User: What chemical problem does this site on PilT, the bacterial twitching motility protein, pose for a binder?

Reply: It mixes exposed nonpolar side chains with acidic and basic ones across helices, strands and loops. A binder has to cover the greasy patches without burying charges that have no partner. All structures and binding effects here are computed, and only experiments could confirm them.

User: The target sequence is: MISCAVHGKMTVLLNPFLPKSEISDIRTSPVRYFLMRHLDTCIVIAYLNGNKAIAEKLKSHLPDIAINSLVLGELLYGARASARSSENPERLKKFVNIVDIADYDEKSADAYSKIRLSLRQTGRPIGETDMLIASVAIADNAILVTDNTKQFENIENLMLENWLRE

The starting minibinder, our first reference, is: RLAEYRRQLAAVQAELRRLRRNGEPISLALKARRADLEISIFGEILADYARREPTEQVLADRAEAESIREAYRYKRSLL

This is the structural model for those sequences.
């Protein structure tokens, strides 16, 4: 498995020749494919606007999809502020019903303090909101899905995917 | 019925979150139970759509719900 991860491109998840029971026990060998994904706001908006590639990726990872409460707040604000408010609230409600909500808690706060100190010490500050988003993802051992991977790339132990560029 | 499935799902989700945050292993049985509850929830949602007038919007929403249930079924089949 380690050698498969190094070669990455046609990894275990795309190999239909092996039964899943013979590859690994999920309890003892977590596979990146099955990790929780936290979607940021732009990814959710692309889904709600009917982007087919995003919809396929999201569905392939159900039920292991979440948004944090900051992203939820942005989406709720957008729905309330939209000129087409009659349609947007219903689509958002359906989306929220298929994803988890990841709250900011004590474990997130611990991660935030470490992220903030590390970025200050290396002279690579990022916005407060981005540090909070990263901290929730790290606390949840989740992959952060964002179109803005450059904002997050210097945060240690943060796993990233960009569904809009791949 | 739907409310009961959602209460059971919330309990499973809380346990999964606890295990994930503590770095503890997550059993196949627990993952399977989550998927089965999601499949059941979407079964109830689809039954409700079947009772509504088949407007274009209802048919589109039904097709989307079916697609989501099939995604959960596929994920379940991997467990």
């Amino acid at each position: 498995m380690i050698s498969c991860a190094v070669h990455g491109k046609m990894t275990v998840l795309l190999n239909p020749f092996l039964p899943k029971s013979e590859i690994s026990d999920i309890r003892t060998s977590p596979v990146r494919y099955f990790l929780m994904r936290h979607l940021d706001t732009c990814i959710v908006i692309a889904y709600l606007n009917g982007n087919k590639a995003i919809a396929e990726k999201l569905k392939s990872h159900l039920p292991d999809i979440a948004i944090n409460s900051l992203v939820l707040g942005e989406l709720l604000y957008g729905a309330r502020a939209s000129a087409r408010s009659s349609e947007n609230p219903e689509r958002l409600k359906k989306f929220v019903n298929i994803v988890d909500i990841a709250d900011y808690d004590e474990k997130s706060a611990d991660a935030y303090s470490k992220i903030r100190l590390s970025l200050r010490q290396t002279g690579r500050p990022i916005g407060e909101t981005d540090m909070l988003i990263a901290s929730v993802a790290i606390a949840d051992n989740a992959i952060l899905v964002t179109d803005n991977t450059k904002q997050f790339e210097n945060i240690e132990n943060l796993m990233l995917e960009n569904w809009l560029r791949e | 019925r739907l409310a009961e499935y959602r209460r059971q799902l919330a309990a499973v989700q809380a346990e999964l979150r606890r295990l994930r945050r503590n770095g503890e292993p997550i059993s196949l049985a627990l993952k399977a139970r989550r998927a089965d509850l999601e499949i059941s929830i979407f079964g109830e949602i689809l039954a409700d759509y079947a009772r509504r007038e088949p407007t274009e919007q209802v048919l589109a929403d039904r097709a989307e719900a079916e697609s989501i249930r099939e995604a959960y079924r596929y994920k379940r089949s991997l467990l």

What affinity change is expected for S27W+K31F? The binder's Ser27 has no steady contact, and its Lys31 forms a salt bridge with target Asp64.

Reply: None to speak of is predicted, so the reference stays. The pose shifts, with Trp27 against target Lys9 and Thr11 and Phe31 against target Phe34. New packing may offset the polar contacts lost.

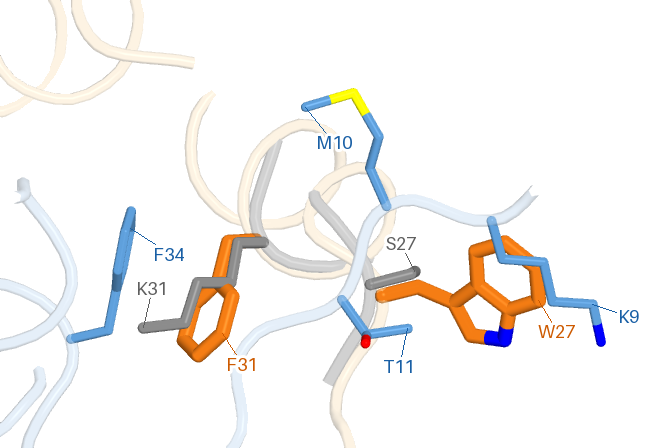
S27W+K31F by target Lys9, Met10, Thr11 and Phe34, with old side chains gray, new ones orange and target residues blue. These views use one predicted model apiece and draw its polar contacts as dashes; the text goes by what most predictions agree on, which may be fewer bonds.

User: Good or bad for binding: R34V+K75I? Binder Arg34 contacts target Pro63 and Asp100. Binder Lys75 contacts target Tyr33, Phe34, Asp64 and the His61 backbone.

Reply: Bad, by prediction. Val34 retains packing on Pro63, and Ile75 meets target Leu62. Neither can form salt bridges or side-chain hydrogen bonds, a likely cost, though their shares are unknown.

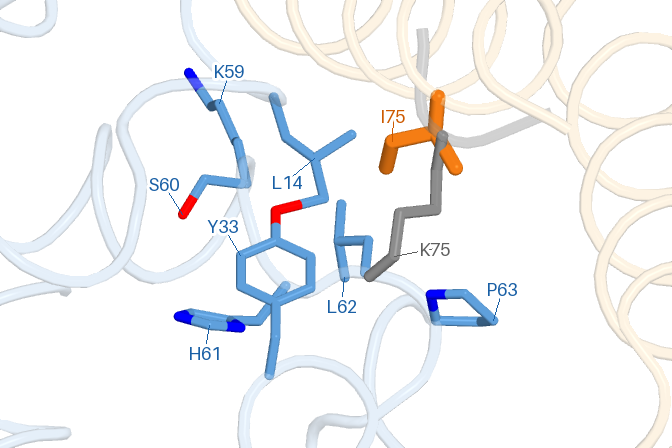
K75I near target Tyr33, His61, Leu62 and Pro63.

User: Does Y72F make a better binder? Tyr72, in the third helix, rests on target Leu62 and Pro63.

Reply: No, it is predicted to be no different, and is not kept. Phe72 covers the same residues, suggesting that the ring does the work without the hydroxyl.

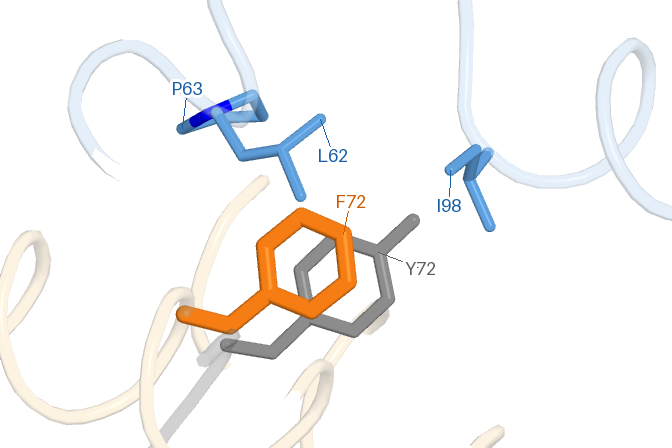
Y72F by target Leu62, Pro63 and Ile98.

User: Is R6K+E38Q stronger or weaker than the reference? Binder Arg6 only grazes target Asn97, as Glu38 does target Pro63.

Reply: Stronger in the model, and it becomes the reference. Lys6 has no steady partner, while Gln38 packs against Pro63 and binder Arg17 gains a salt bridge to target Asp100. A neutral amide may sit more easily beside proline than a carboxylate, but neither change is tested alone.

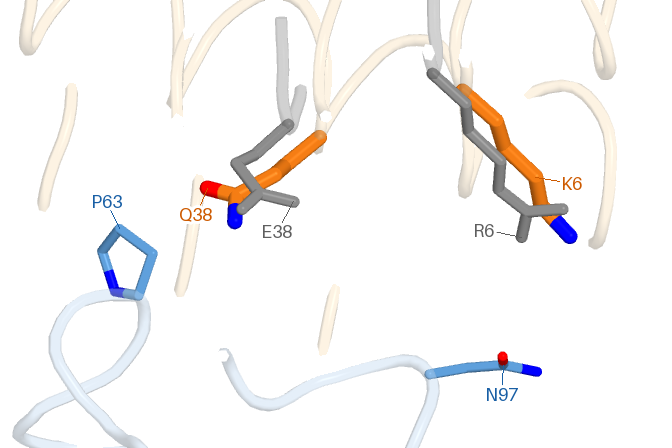
R6K+E38Q with target Pro63 and Asn97.

User: Is Y72F likely to gain or lose affinity on this reference? Tyr72 still lies against target Leu62 and Pro63.

Reply: It is predicted to gain, and is carried forward. The ring keeps its partners, but the pose shifts: binder Lys6 hydrogen-bonds to target Asn97, and Arg17 reaches target Ile101 and Ala102. The local contacts don't explain the gain, which seems to depend on the surrounding sequence.

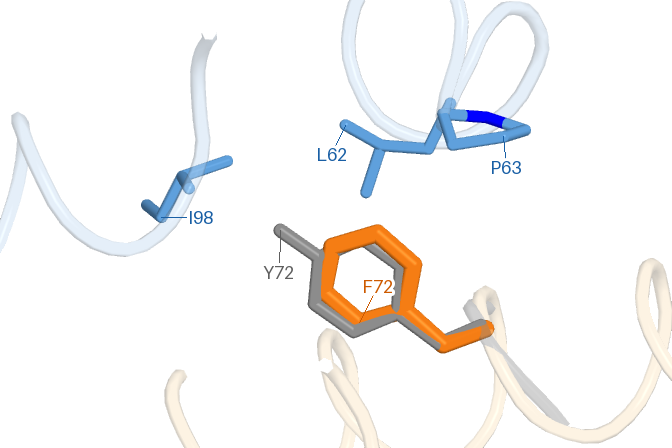
Y72F with target Leu62, Pro63 and Ile98, the old binder overlaid on the new pose.

User: What's the binding outcome of I45N? Ile45, in the second helix, packs against target Asn97.

Reply: A large predicted reduction. Asn45 finds no steady partner, the pose moves, and binder Arg17 and Arg21 lose salt bridges to target Asp103. Isoleucine's nonpolar bulk probably helps seat the helix.

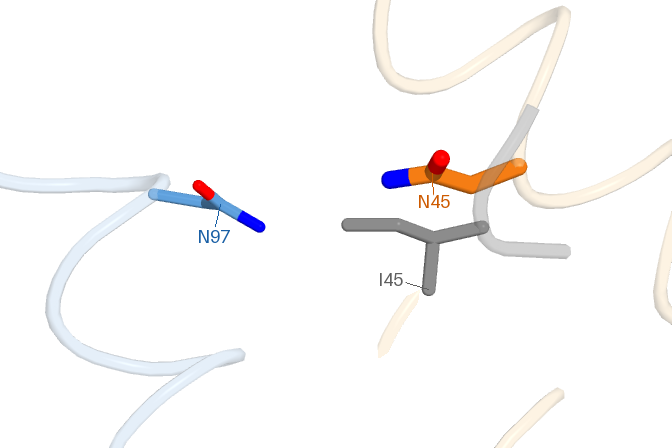
I45N beside target Asn97.

User: How is affinity expected to change with N22Q? Binder Asn22 just brushes target Lys107.

Reply: Hardly at all in the prediction, so the reference stands. Gln22 is equally marginal, suggesting that amide length matters little at this edge.

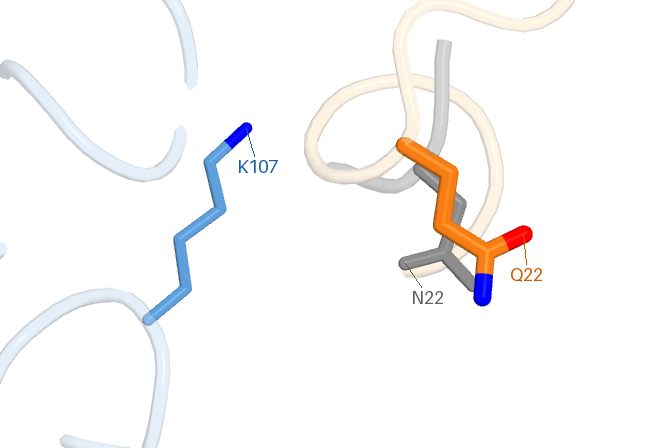
N22Q near target Lys107.

User: Is F42Y good or bad for binding? Phe42, in the second helix, covers target Asn97 and Ile98.

Reply: The model says bad. Tyr42 stays on Ile98 and hydrogen-bonds to the backbone of target Lys94, but the pose shifts and binder Arg17 and Arg21 lose contacts with target Asp103. Accommodating the hydroxyl may cost more than its bond returns.

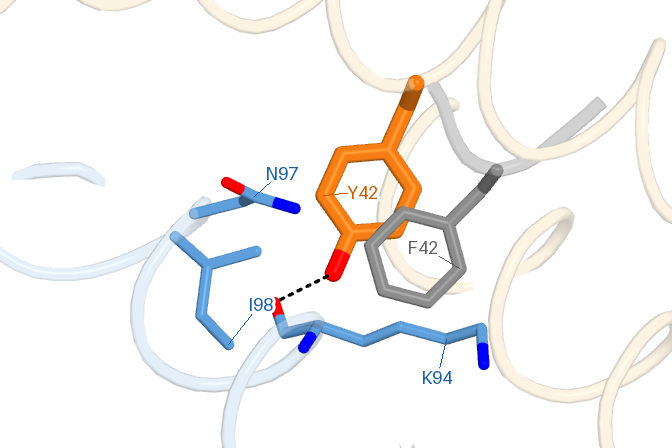
F42Y among target Lys94, Asn97 and Ile98.

User: Does R17E+Y49F improve the binder? Arg17 forms salt bridges with target Asp100 and Asp103 and touches Ile101 and Ala102. Binder Tyr49 packs and hydrogen-bonds with target Lys94.

Reply: No, it is predicted to be far worse, with no reliable pose to read contacts from. Glutamate facing aspartates would plausibly be repelled, though the missing hydroxyl could also contribute.

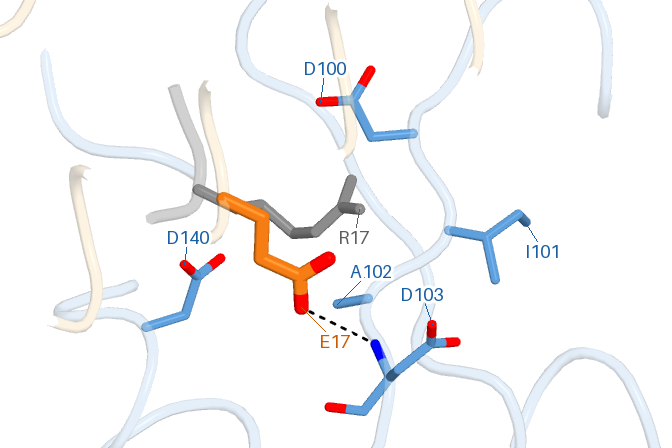
R17E with target Asp100, Ala102, Asp103 and Asp140.

User: Stronger or weaker: Q13L+R21K? Binder Gln13 lies on target Asp100. Binder Arg21 forms salt bridges with target Asp103, Asp105 and Asp140 and packs on Lys107 and Ala139.

Reply: Much weaker, as computed. Leu13 still touches Asp100, but of those salt bridges Lys21 keeps only the one to Asp105. Arginine's broad guanidinium probably spans this acidic cluster better, although a greasy leucine beside an aspartate may hurt too.

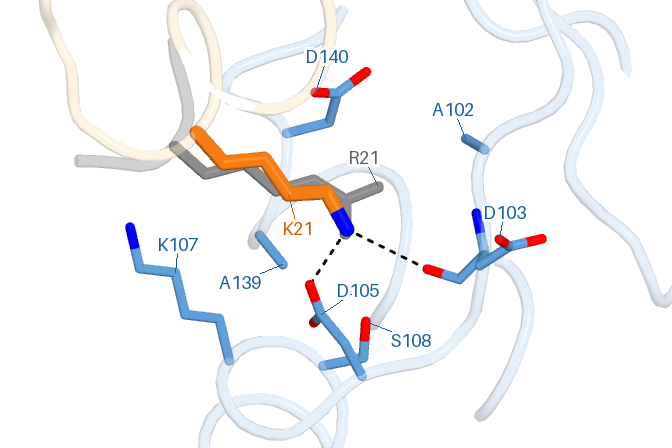
R21K near target Asp103, Asp105, Lys107 and Asp140.

User: Would R34Q+S67E gain or lose affinity? Binder Arg34 now packs on target Pro63 and pairs with Asp64, while Ser67 hydrogen-bonds to target Lys59.

Reply: A gain is predicted, making this the reference. Gln34 stays against Pro63, and Glu67 forms a salt bridge with Lys59. In the shifted pose, binder Arg17 turns from target Asp100 toward Asp105 and Asp140. Better charge matching is a plausible cause, but the credit belongs to the pair.

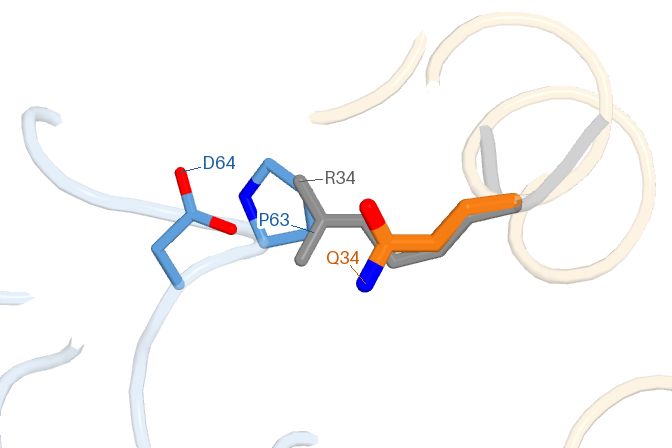
R34Q by target Pro63 and Asp64, the old binder overlaid on the new pose.

User: What is the outcome of I45N here, with Ile45 still against target Asn97?

Reply: A predicted reduction. Asn45 has no lasting contact, and binder Lys6 loses its hydrogen bond to Asn97. The smaller, polar side chain again seems a poorer support.

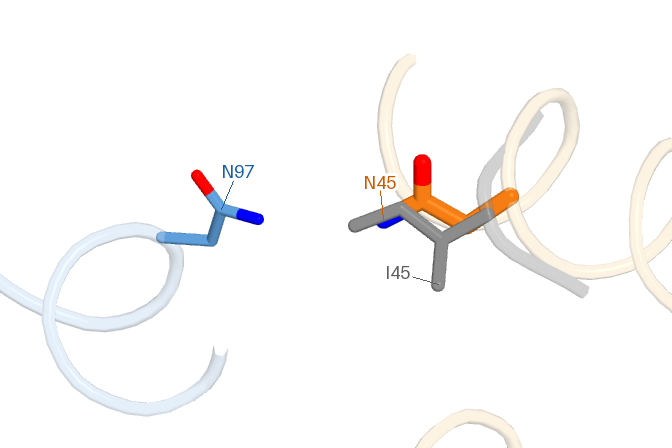
I45N next to target Asn97.

User: What affinity change is expected for I45N+E67S? Binder Ile45 touches target Asn97, and Glu67 pairs with target Lys59.

Reply: The computed affinity decreases. In a shifted pose, Asn45 rests on target Lys94 and Ser67 hydrogen-bonds to Lys59. Since I45N is unfavorable alone, this says little about the value of Glu67.

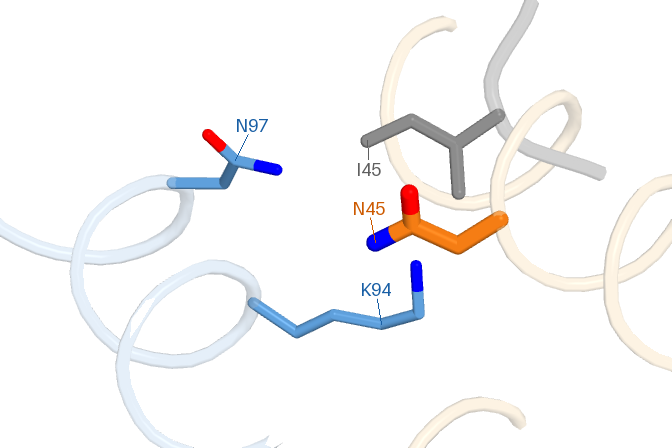
I45N with target Lys94 and Asn97.

User: Good or bad: E15L? Glu15, in the first helix, has no regular target partner.

Reply: Neither, by prediction, and it is not adopted. Leu15 has no partner either, so the added nonpolar surface probably has nothing to cover.

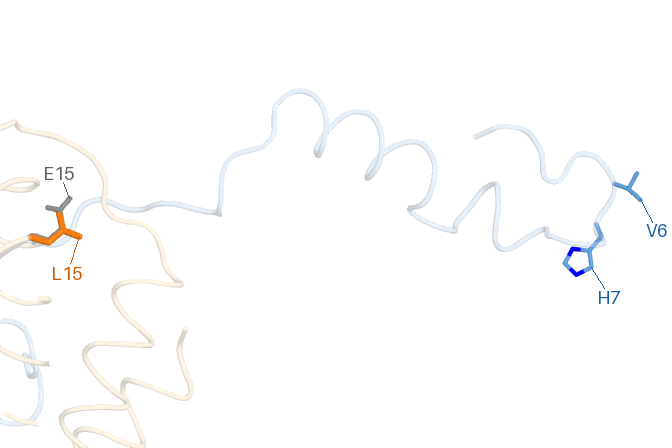
E15L with target Val6 and His7.

User: Does D36S+I45N make a better binder? Binder Asp36 makes no steady contact, and Ile45 sits on target Asn97.

Reply: No, a worse one is predicted. Neither new residue holds on to the target, and binder Lys6 loses its bond to Asn97. Losing the isoleucine could account for this, with no evident rescue from Ser36.

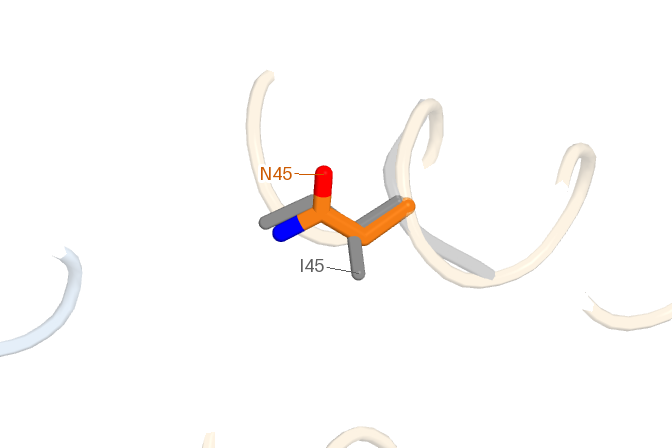
I45N with the old binder overlaid on the new pose and no target residue close enough to draw.

User: Is R20K stronger or weaker than the reference? Binder Arg20 packs on target Met36, pairs with Asp64, and hydrogen-bonds to the Phe34 backbone and, through its own backbone, to Asn141.

Reply: Weaker in the model. Lys20 keeps the salt bridge and packs on Phe34 and Met36, but both hydrogen bonds go. With charge preserved, arginine's shape and extra donors are the likely difference.

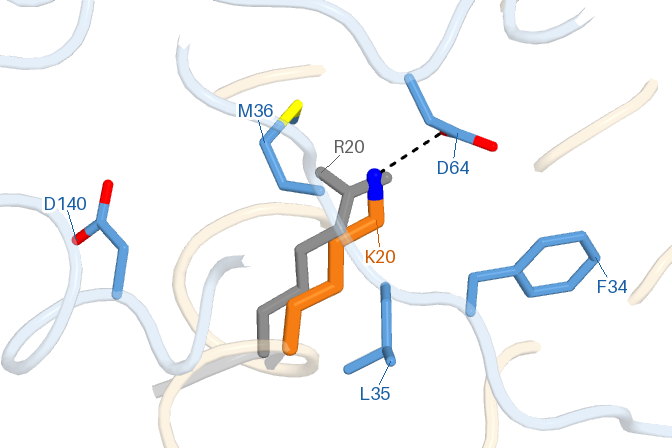
R20K among target Phe34, Met36, Asp64 and Asp140.

User: Is R18V+Q34Y likely to gain or lose affinity? Binder Arg18 has no steady contact, and Gln34 lies against target Pro63.

Reply: A large loss is predicted. Val18 stays out of contact, while Tyr34 keeps Pro63 and hydrogen-bonds to the backbone of target Ile98. The pose shifts, and binder Arg17 leaves target Ala102 and the Asp103 backbone. The bulky ring may displace the binder, or valine may destabilize the first helix.

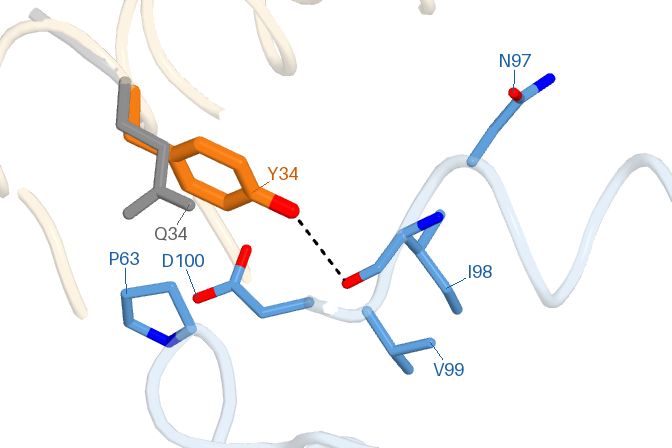
Q34Y near target Pro63, Asn97, Ile98 and Asp100, the old binder overlaid on the new pose.

User: Which design comes out best?

Reply: The one carrying R6K+R34Q+E38Q+S67E+Y72F, with a confidently modelled interface and far better predicted binding than the start.

Its sequence is: RLAEYKRQLAAVQAELRRLRRNGEPISLALKARQADLQISIFGEILADYARREPTEQVLADRAEAEEIREAFRYKRSLL

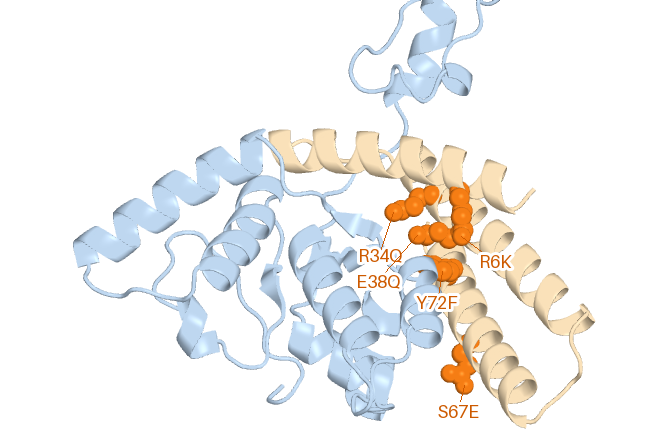
The final complex, with the target pale blue, the binder pale orange and the changed side chains as orange spheres.

User: So what does this target want from a binder?

Reply: The predictions favor arginines along the first helix: Arg17 and Arg21 facing the target's acidic cluster of Asp103, Asp105 and Asp140, and Arg20 reaching target Asp64 and the Phe34 backbone. The evidence is clearest for Arg20, the only one changed alone.

They also favor nonpolar side chains on the other helices, with Phe42 and Ile45 over target Asn97 and Ile98, and Phe72 on target Leu62 and Pro63. Binder Gln34 beside Pro63 and Glu67 opposite target Lys59 are favored together. Binder positions 15 and 22 tolerate the changes tried.

The changes to avoid, by prediction, are asparagine at binder position 45, tyrosine at 42 and lysine at 20. With less certainty, because they come paired with other changes, the same goes for glutamate at 17, lysine at 21, valine or tyrosine at 34 and isoleucine at 75.